Minibinder Mutations Against the Thioesterase PaaI: Notes on Interface Chemistry

The target is the hydroxyphenylacetyl-CoA thioesterase PaaI from Hyphomicrobiales; the sequence shown may be one domain of it.

Target sequence: MLAGDRVSHGLGIRLIDAGPGHASLGMAVREDMLNGFGTCHGGILFTLADTALSCACNSHNRRSVAHHCSIVFLRPGGLGQQLVATATERALNGRTGIYVVDIRDDLGQTVGEFFGHSRIIEGQVVGTG

Starting binder, a 73-residue minibinder: NNHLSLAGFGYLPLLAILMVYFNEYWKEYGKDPSKVDEILELAYKEFKENFGVDPPEEMMEDAREIAYAKAAQ

Modelled complex:
Amino acid sequence: MLAGDRVSHGLGIRLIDAGPGHASLGMAVREDMLNGFGTCHGGILFTLADTALSCACNSHNRRSVAHHCSIVFLRPGGLGQQLVATATERALNGRTGIYVVDIRDDLGQTVGEFFGHSRIIEGQVVGTG
Amino acid sequence: NNHLSLAGFGYLPLLAILMVYFNEYWKEYGKDPSKVDEILELAYKEFKENFGVDPPEEMMEDAREIAYAKAAQ
Repeated sequence: MLAGDRVSHGLGIRLIDAGPGHASLGMAVREDMLNGFGTCHGGILFTLADTALSCACNSHNRRSVAHHCSIVFLRPGGLGQQLVATATERALNGRTGIYVVDIRDDLGQTVGEFFGHSRIIEGQVVGTG
Repeated sequence: NNHLSLAGFGYLPLLAILMVYFNEYWKEYGKDPSKVDEILELAYKEFKENFGVDPPEEMMEDAREIAYAKAAQ
């Protein structure tokens, strides 16, 4: 399970839209997500962005995993805000994909910038058979 | 229904792929809001063809919600 399926469900992360190499996901900031400063925990912001990257890089129906990711936190995510993470493919070169994820609040302000490198691990997203 | 984690993908990446199929047909059908259910059926069939399993009912419910939200824009 690469995208943290149960974690994403528990956090209320939802798909807004997807296309080849891109995906937009939403999440409301709940009280149980807050750090000691009363803002959304950075690890939860990371999970939201990582989930968006996973949706974007696998949108080509080629199983891909993130193998290096980083995030820059630019603004707090406030209680009750609706955060939107939008993942965009910057490059796909051989087996390596480069993705940027912008997390924005409901005022359109950037909460974080996430950068990730994906690797195609071969095969389709196919069940048995 | 956690069965959609098959092949190592989580629920949201699989739903994203289903919506990629929907959006291909959505464009082909001129983004006609009266065709949303028909287009969802086409996306369902393509998902089944590519993954060898049906999308679960919960996933189709989420896809329908996204599709109708898109059609209302």

The structures and binding effects described here all come from computation; none has been measured.

1. The first mutation, made in the starting design, is Tyr25Phe, and it ranks far lower. Tyr25 sits on the binder's helix 1 and has no lasting contact with the target. The swap removes only a hydroxyl group, yet the model can no longer place the complex with confidence. The contacts do not explain so large a drop. The starting design remains the current lead.

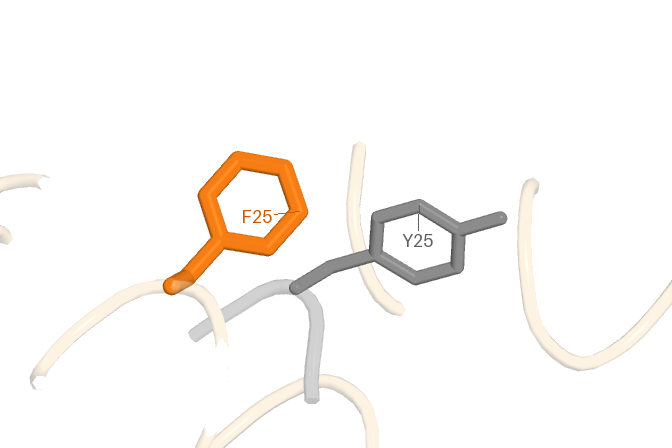
Close-up of Tyr25Phe laid onto the earlier design's pose, old side chain gray and new one orange; no target residue (these would be blue) is close enough to be drawn. Only one of the repeated predictions is pictured each time, with dashes for its possible hydrogen bonds; the discussion ignores those that don't recur across predictions.

2. Step 2 tries Met60Arg on the same lead, and computed binding goes down sharply. Met60 lies on the binder's helix 3, away from the target. The mutation replaces a neutral, largely nonpolar side chain with a positively charged one, and again no trustworthy pose results. With no target contact at this position before the change, the interface offers no reason for the result. The lead is unchanged.

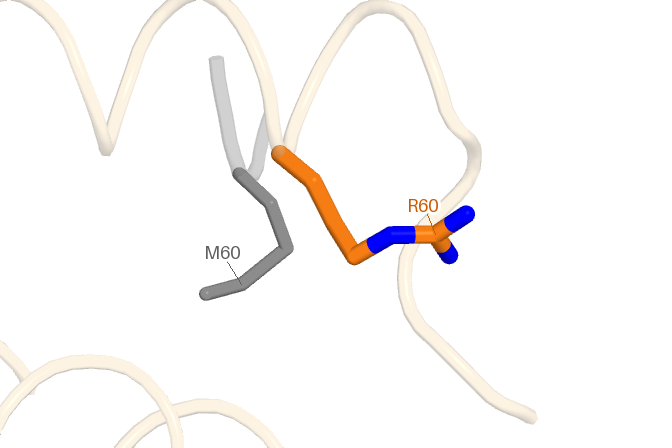
Close-up of Met60Arg laid onto the earlier design's pose; no target residue is close enough to be drawn.

3. Phe9Tyr/Met60Lys is next, and the predicted effect is strongly negative. In the lead, the binder's Phe9, in the N-terminal loop, rests against the target's Asn58 and Arg63, while Met60 touches nothing on the target. The predicted pose is too uncertain to read new contacts from. Step 2 showed that a positive charge at position 60 can coincide with a large drop by itself, so the pair leaves the effect of Tyr9 open. Neither mutation is kept.

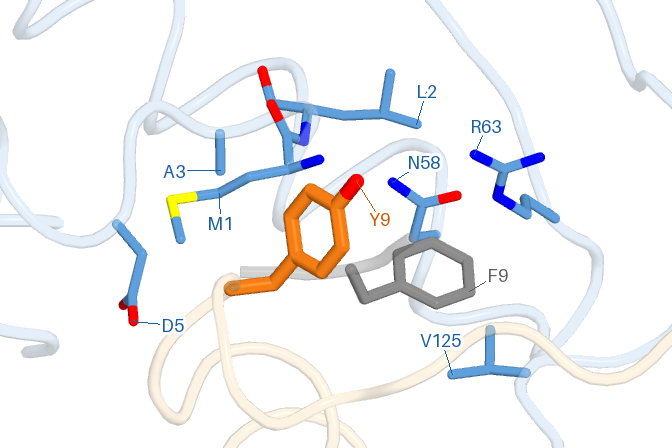
Close-up of Phe9Tyr laid onto the earlier design's pose, with the target's Asn58 and Arg63 among the residues drawn.

4. The single mutation Ala16Tyr is predicted to diminish binding by a wide margin. Ala16 is on helix 1 of the binder, where its small side chain lies against the target's Leu15 and Cys55. Tyrosine is far bulkier, and the model finds no reliable placement for the variant. A likely reason is that this close-packed spot has no room for a large ring. The starting design still leads.

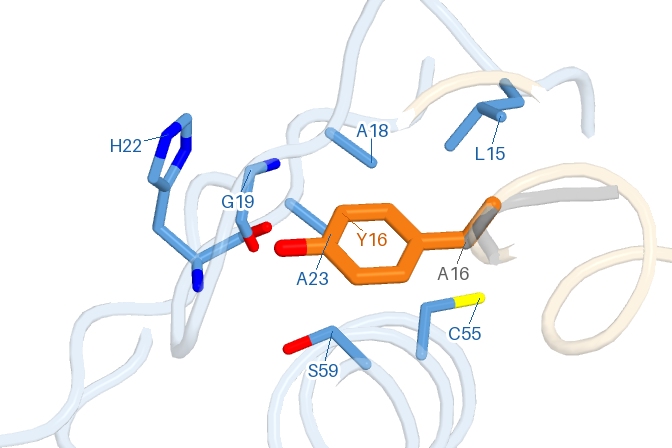
Close-up of Ala16Tyr laid onto the earlier design's pose, with the target's Leu15, Ala18 and Cys55 among the residues drawn.

5. Leu6Ala/Met19Ile ranks higher, and both mutations pass into the current lead. Leu6, in the binder's N-terminal loop, has no steady contact with the target, and neither does Ala6. On helix 1, Met19 touches the target's Leu15; Ile19 keeps that contact and adds the target's Ala18. The extra nonpolar contact may contribute to the predicted gain, but the whole pose shifts and the two mutations are not separated.

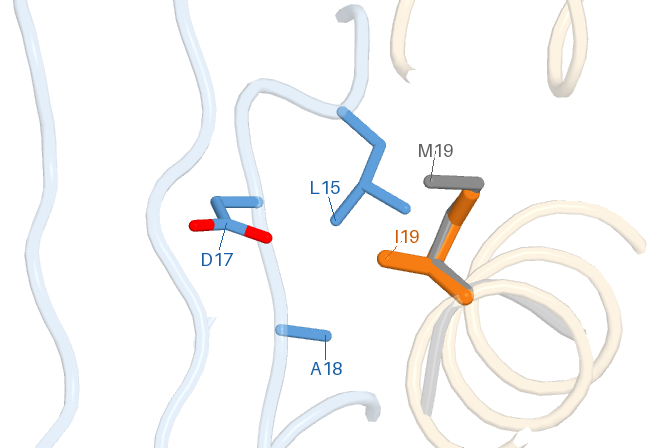
Close-up of Met19Ile with the target's Leu15, Asp17 and Ala18.

6. Glu58Leu leaves the ranking about where it was. On the binder's helix 3, Glu58 makes only a marginal contact with the target's Met1, and Leu58 makes none. Elsewhere, the binder's Leu4 now leans on the target's Asn61. Losing a charge at the rim of the interface appears to matter little here. The mutation is not carried forward.

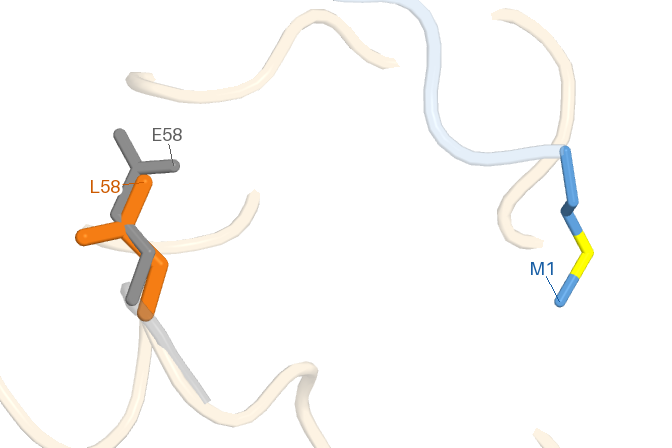
Close-up of Glu58Leu with the target's Met1.

7. With Asn2His/Leu4Lys, computed binding goes up, and both mutations join the current lead. The two positions are in the binder's N-terminal loop, and neither has a steady target contact beforehand. His2 still has none. Lys4 forms a salt bridge with the target's Glu122, hydrogen-bonds to the backbone of the target's Asn61 and packs against that residue, which the binder's Ile17 now also touches. Opposite charges at Lys4 and Glu122 offer a plausible reason for the gain, though His2 was not tested apart.

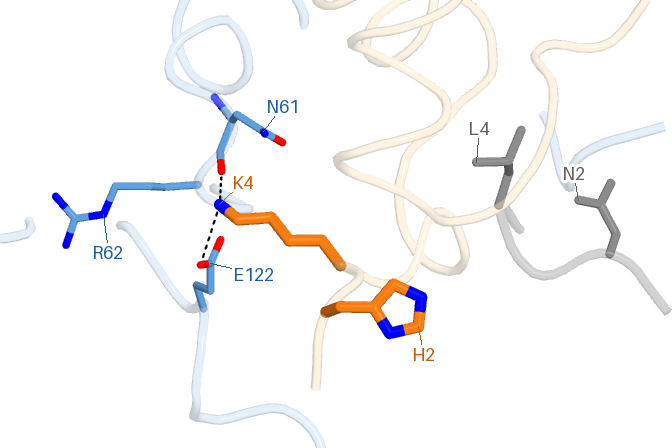
Close-up of Leu4Lys/Asn2His, with the old binder laid onto the new pose and the target's Asn61, Arg62 and Glu122 drawn.

8. Pro13Leu/Ile19Met brings a large predicted loss. Both residues are on the binder's helix 1. Pro13 packs against the target's Ser54, Cys55 and Asn58, but Leu13 keeps only Asn58. Ile19 contacts the target's Leu15, Asp17 and Ala18, whereas Met19 keeps only Leu15. The binder's Ile17 also lets go of the target's Asn61. Reduced packing at both sites probably contributes, in shares that cannot be told apart. The lead keeps Pro13 and Ile19.

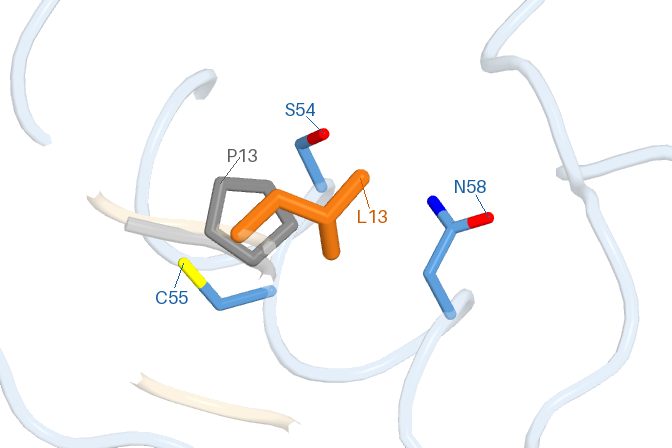
Close-up of Pro13Leu with the target's Ser54, Cys55 and Asn58.

9. Leu14Phe/Ile66Phe ranks far lower. Position 14, on the binder's helix 1, has no steady target contact with either residue. On helix 3, Ile66 packs on the target's Leu15, while Phe66 moves to the target's Ile16 and Asp17. The pose shifts, and Lys4 loses every contact it had with the target's Asn61 and Glu122. The larger ring at position 66 may be what disturbs the fit, but Phe14 cannot be ruled out. Neither is adopted.

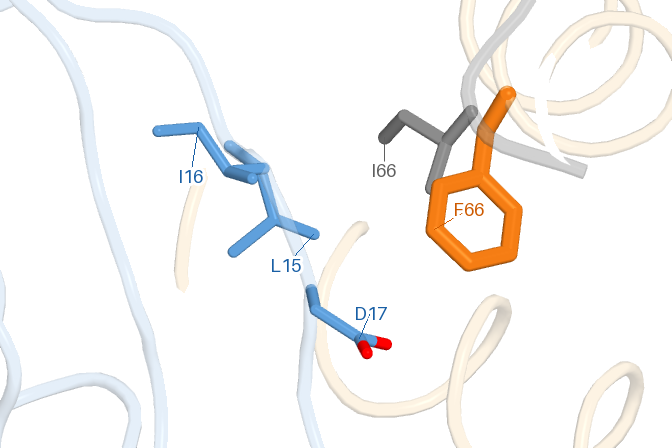
Close-up of Ile66Phe with the target's Leu15, Ile16 and Asp17.

10. For Val20His/Asn23Arg the predicted effect is negative, and large. Val20, on the binder's helix 1, covers the target's Ala18, Gly19 and Pro20; His20 reaches only Pro20. Asn23 hydrogen-bonds to the target's Asp17 and to the backbone of Ala18. Arg23 keeps the backbone bond and forms a salt bridge with Asp17. Packing by the binder's Lys4, Ala16 and Ile19 also thins out. Polar histidine may suit this mostly nonpolar patch poorly, and the new salt bridge does not make up the difference. The lead stands.

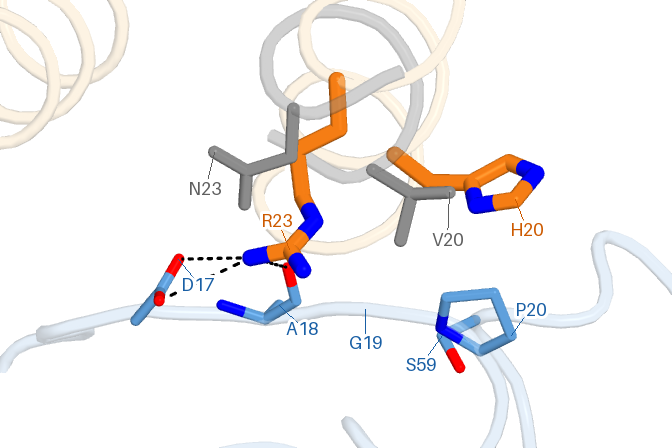
Close-up of Val20His/Asn23Arg with the target's Asp17, Ala18, Gly19, Pro20 and Ser59.

11. Ile19Val/Phe51Tyr is predicted to diminish binding, by less than the previous pair. Val19 touches only the target's Leu15, giving up Asp17 and Ala18. On the binder's helix 2, Phe51 has a marginal contact with the target's Asn61, and Tyr51 hydrogen-bonds to it. That added bond does not rescue the pair. The smaller side chain at position 19 may leave too little nonpolar contact. Ile19 and Phe51 stay.

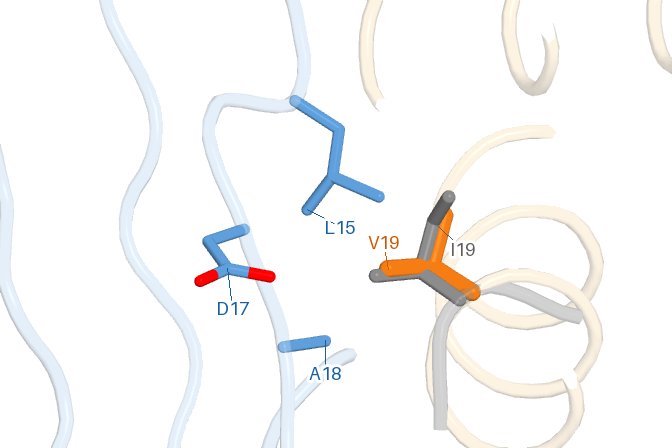
Close-up of Ile19Val with the target's Leu15, Asp17 and Ala18.

12. Ile19Leu/Glu65Asp also ranks lower. Leu19 holds on to the target's Leu15 alone, and the binder's Ala16 and Val20 lose some of their packing nearby. Position 65, on helix 3, has no steady target contact before or after. Leucine and isoleucine are equally large and nonpolar, so side-chain shape may matter at position 19, although Asp65 came along with the change. The current lead is kept.

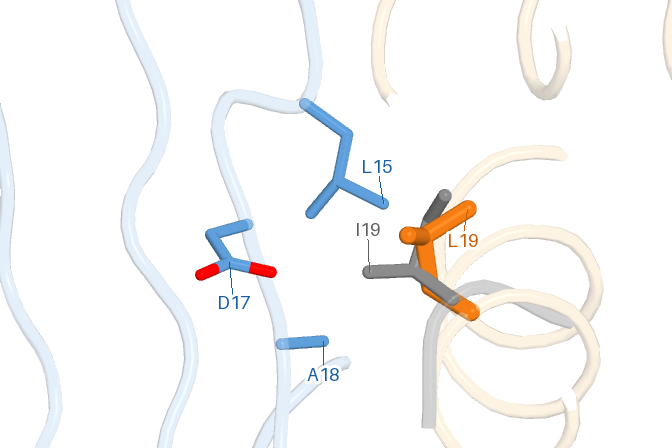
Close-up of Ile19Leu with the target's Leu15, Asp17 and Ala18.

13. Gly8Thr/Ile19Leu gives a large predicted loss. Here Leu19 retains all three of its neighbors on the target, Leu15, Asp17 and Ala18. Position 8, in the binder's N-terminal loop, keeps its backbone hydrogen bond to the target's Arg63. The only listed loss is Val20's packing on the target's Ala18, too little to account for the drop. Leu19 fared less badly in step 12, so the bulkier Thr8 is a possible culprit, but an unproven one. The lead does not change.

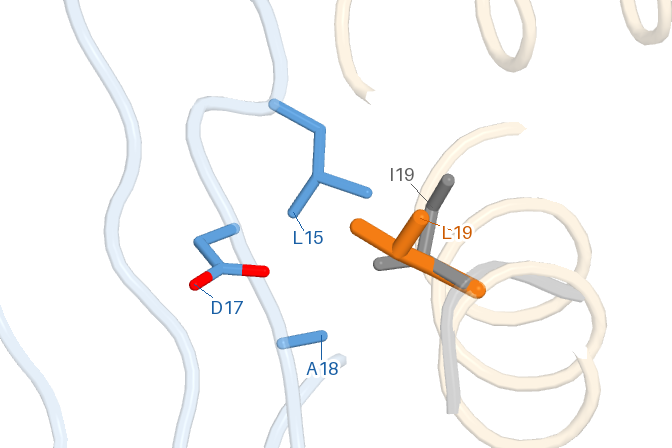
Close-up of Ile19Leu, from the pair with Gly8Thr, with the target's Leu15, Asp17 and Ala18.

14. In step 14, Ile19Ala/Pro56Ala sends computed binding far down. Ala19 has only fleeting contact with the target's Leu15 and Ala18. Pro56, in a binder loop, touches nothing on the target, nor does Ala56. The pose shifts, Lys4 loses its hydrogen bond to the backbone of the target's Asn61, and Ala16 no longer packs on the target's Leu15. Alanine is probably too small to fill the space at position 19, though Ala56 may play a part. Both mutations are dropped.

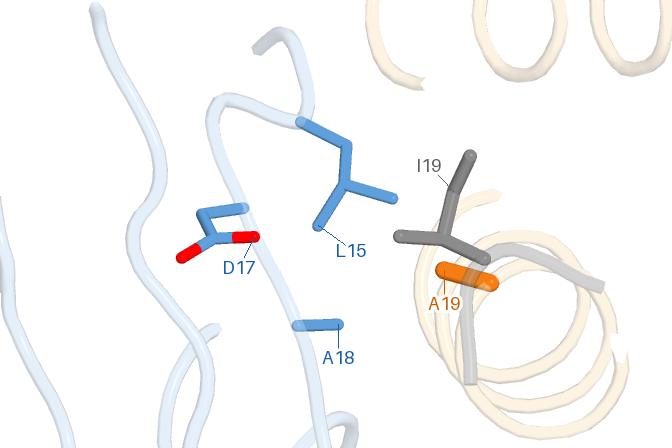
Close-up of Ile19Ala with the target's Leu15, Asp17 and Ala18.

15. Glu65Gln makes almost no difference to the ranking. This helix 3 position of the binder has no steady target contact with either side chain. The mutation removes a negative charge while nearly preserving size, and a site off the interface can plausibly tolerate that. The lead retains Glu65.

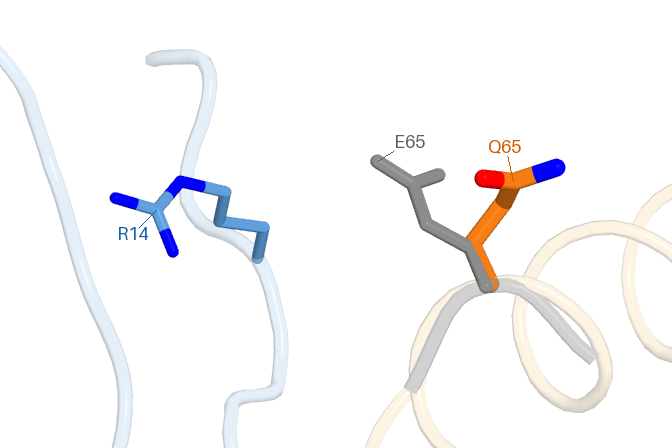
Close-up of Glu65Gln with the target's Arg14.

16. Tyr21Phe is predicted to boost binding, and it enters the current lead. Tyr21, on the binder's helix 1, hydrogen-bonds to the target's Asn61; Phe21 has no hydroxyl and no steady target contact. The contacts alone would suggest the opposite result, so they do not explain it. The same type of swap at position 25, in step 1, went the other way, which shows how strongly the effect depends on position.

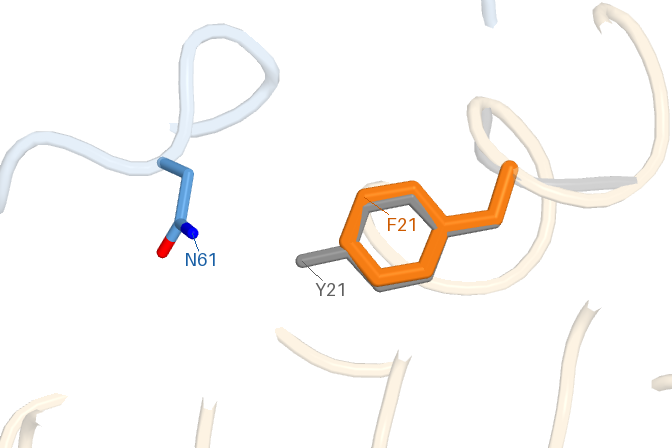
Close-up of Tyr21Phe with the target's Asn61.

17. Pro13Leu/Ala16Thr ranks lower than the current lead. Leu13 still packs on the target's Ser54, Cys55 and Asn58. Thr16 keeps the target's Cys55 but trades Leu15 for Ala18 and Ser59. The pose shifts, and the binder's Ile17 loses its packing on the target's Asn58. Threonine's extra size and polarity may fit poorly at position 16, but the pair does not isolate it. Neither mutation is kept.

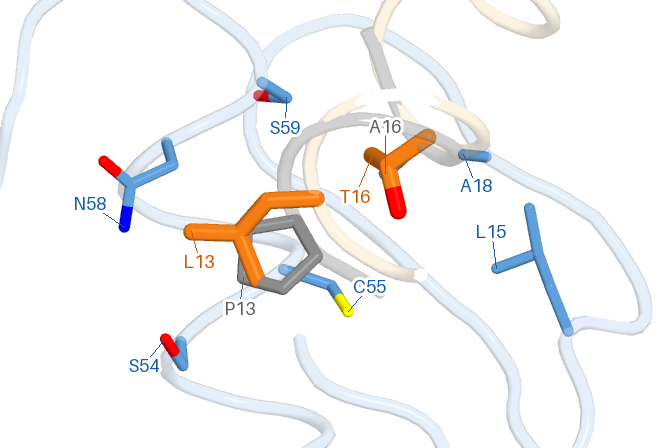
Close-up of Pro13Leu/Ala16Thr, with the target's Leu15, Ala18, Ser54, Cys55, Asn58 and Ser59.

The best design overall is therefore the lead from step 16, which carries Asn2His, Leu4Lys, Leu6Ala, Met19Ile and Tyr21Phe and ranks far above the starting binder.

Final binder: NHHKSAAGFGYLPLLAILIVFFNEYWKEYGKDPSKVDEILELAYKEFKENFGVDPPEEMMEDAREIAYAKAAQ

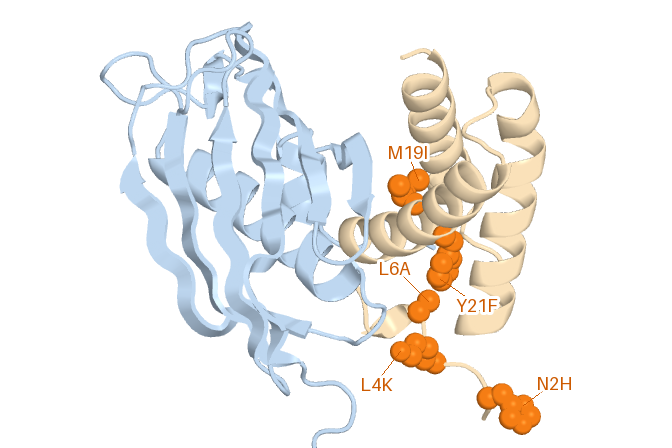
The whole final complex, target pale blue and binder pale orange, with the side chains that differ from the start as orange spheres.

What this target wants from a binder, according to the predictions, is a closely fitted nonpolar helix with a few well-placed polar contacts around it. Helix 1 of the binder carries most of the interface. At position 19 the predictions favor isoleucine against the target's Leu15 and Ala18: methionine, valine, leucine and alanine all appear in lower-ranked variants, though always with a second mutation. Position 16 favors alanine; tyrosine alone ranks far lower, and threonine does worse in a pair. Proline is favored at 13, where leucine appears in two losing pairs. Nonpolar Leu12, Leu15 and Ile17 also line the interface but were never varied.

Around this core, a positive charge at position 4 suits the target's Glu122. Val20 and Asn23 look worth keeping against the stretch from Asp17 to Pro20, although they were changed only together. Lys70 pairs with the target's Asp17 and was not tested. Phe9 and Ile66 are best left alone, with the doubt that each was changed only alongside another residue.

The predictions advise against bulk at position 16, lost packing at 19, and a positive charge at 60. They also warn that distance from the target does not make a position safe: Tyr25 is sensitive without touching it, while the changes tried singly at 58 and 65 hardly matter. Nor is every hydrogen bond worth keeping, since phenylalanine is favored over tyrosine at position 21.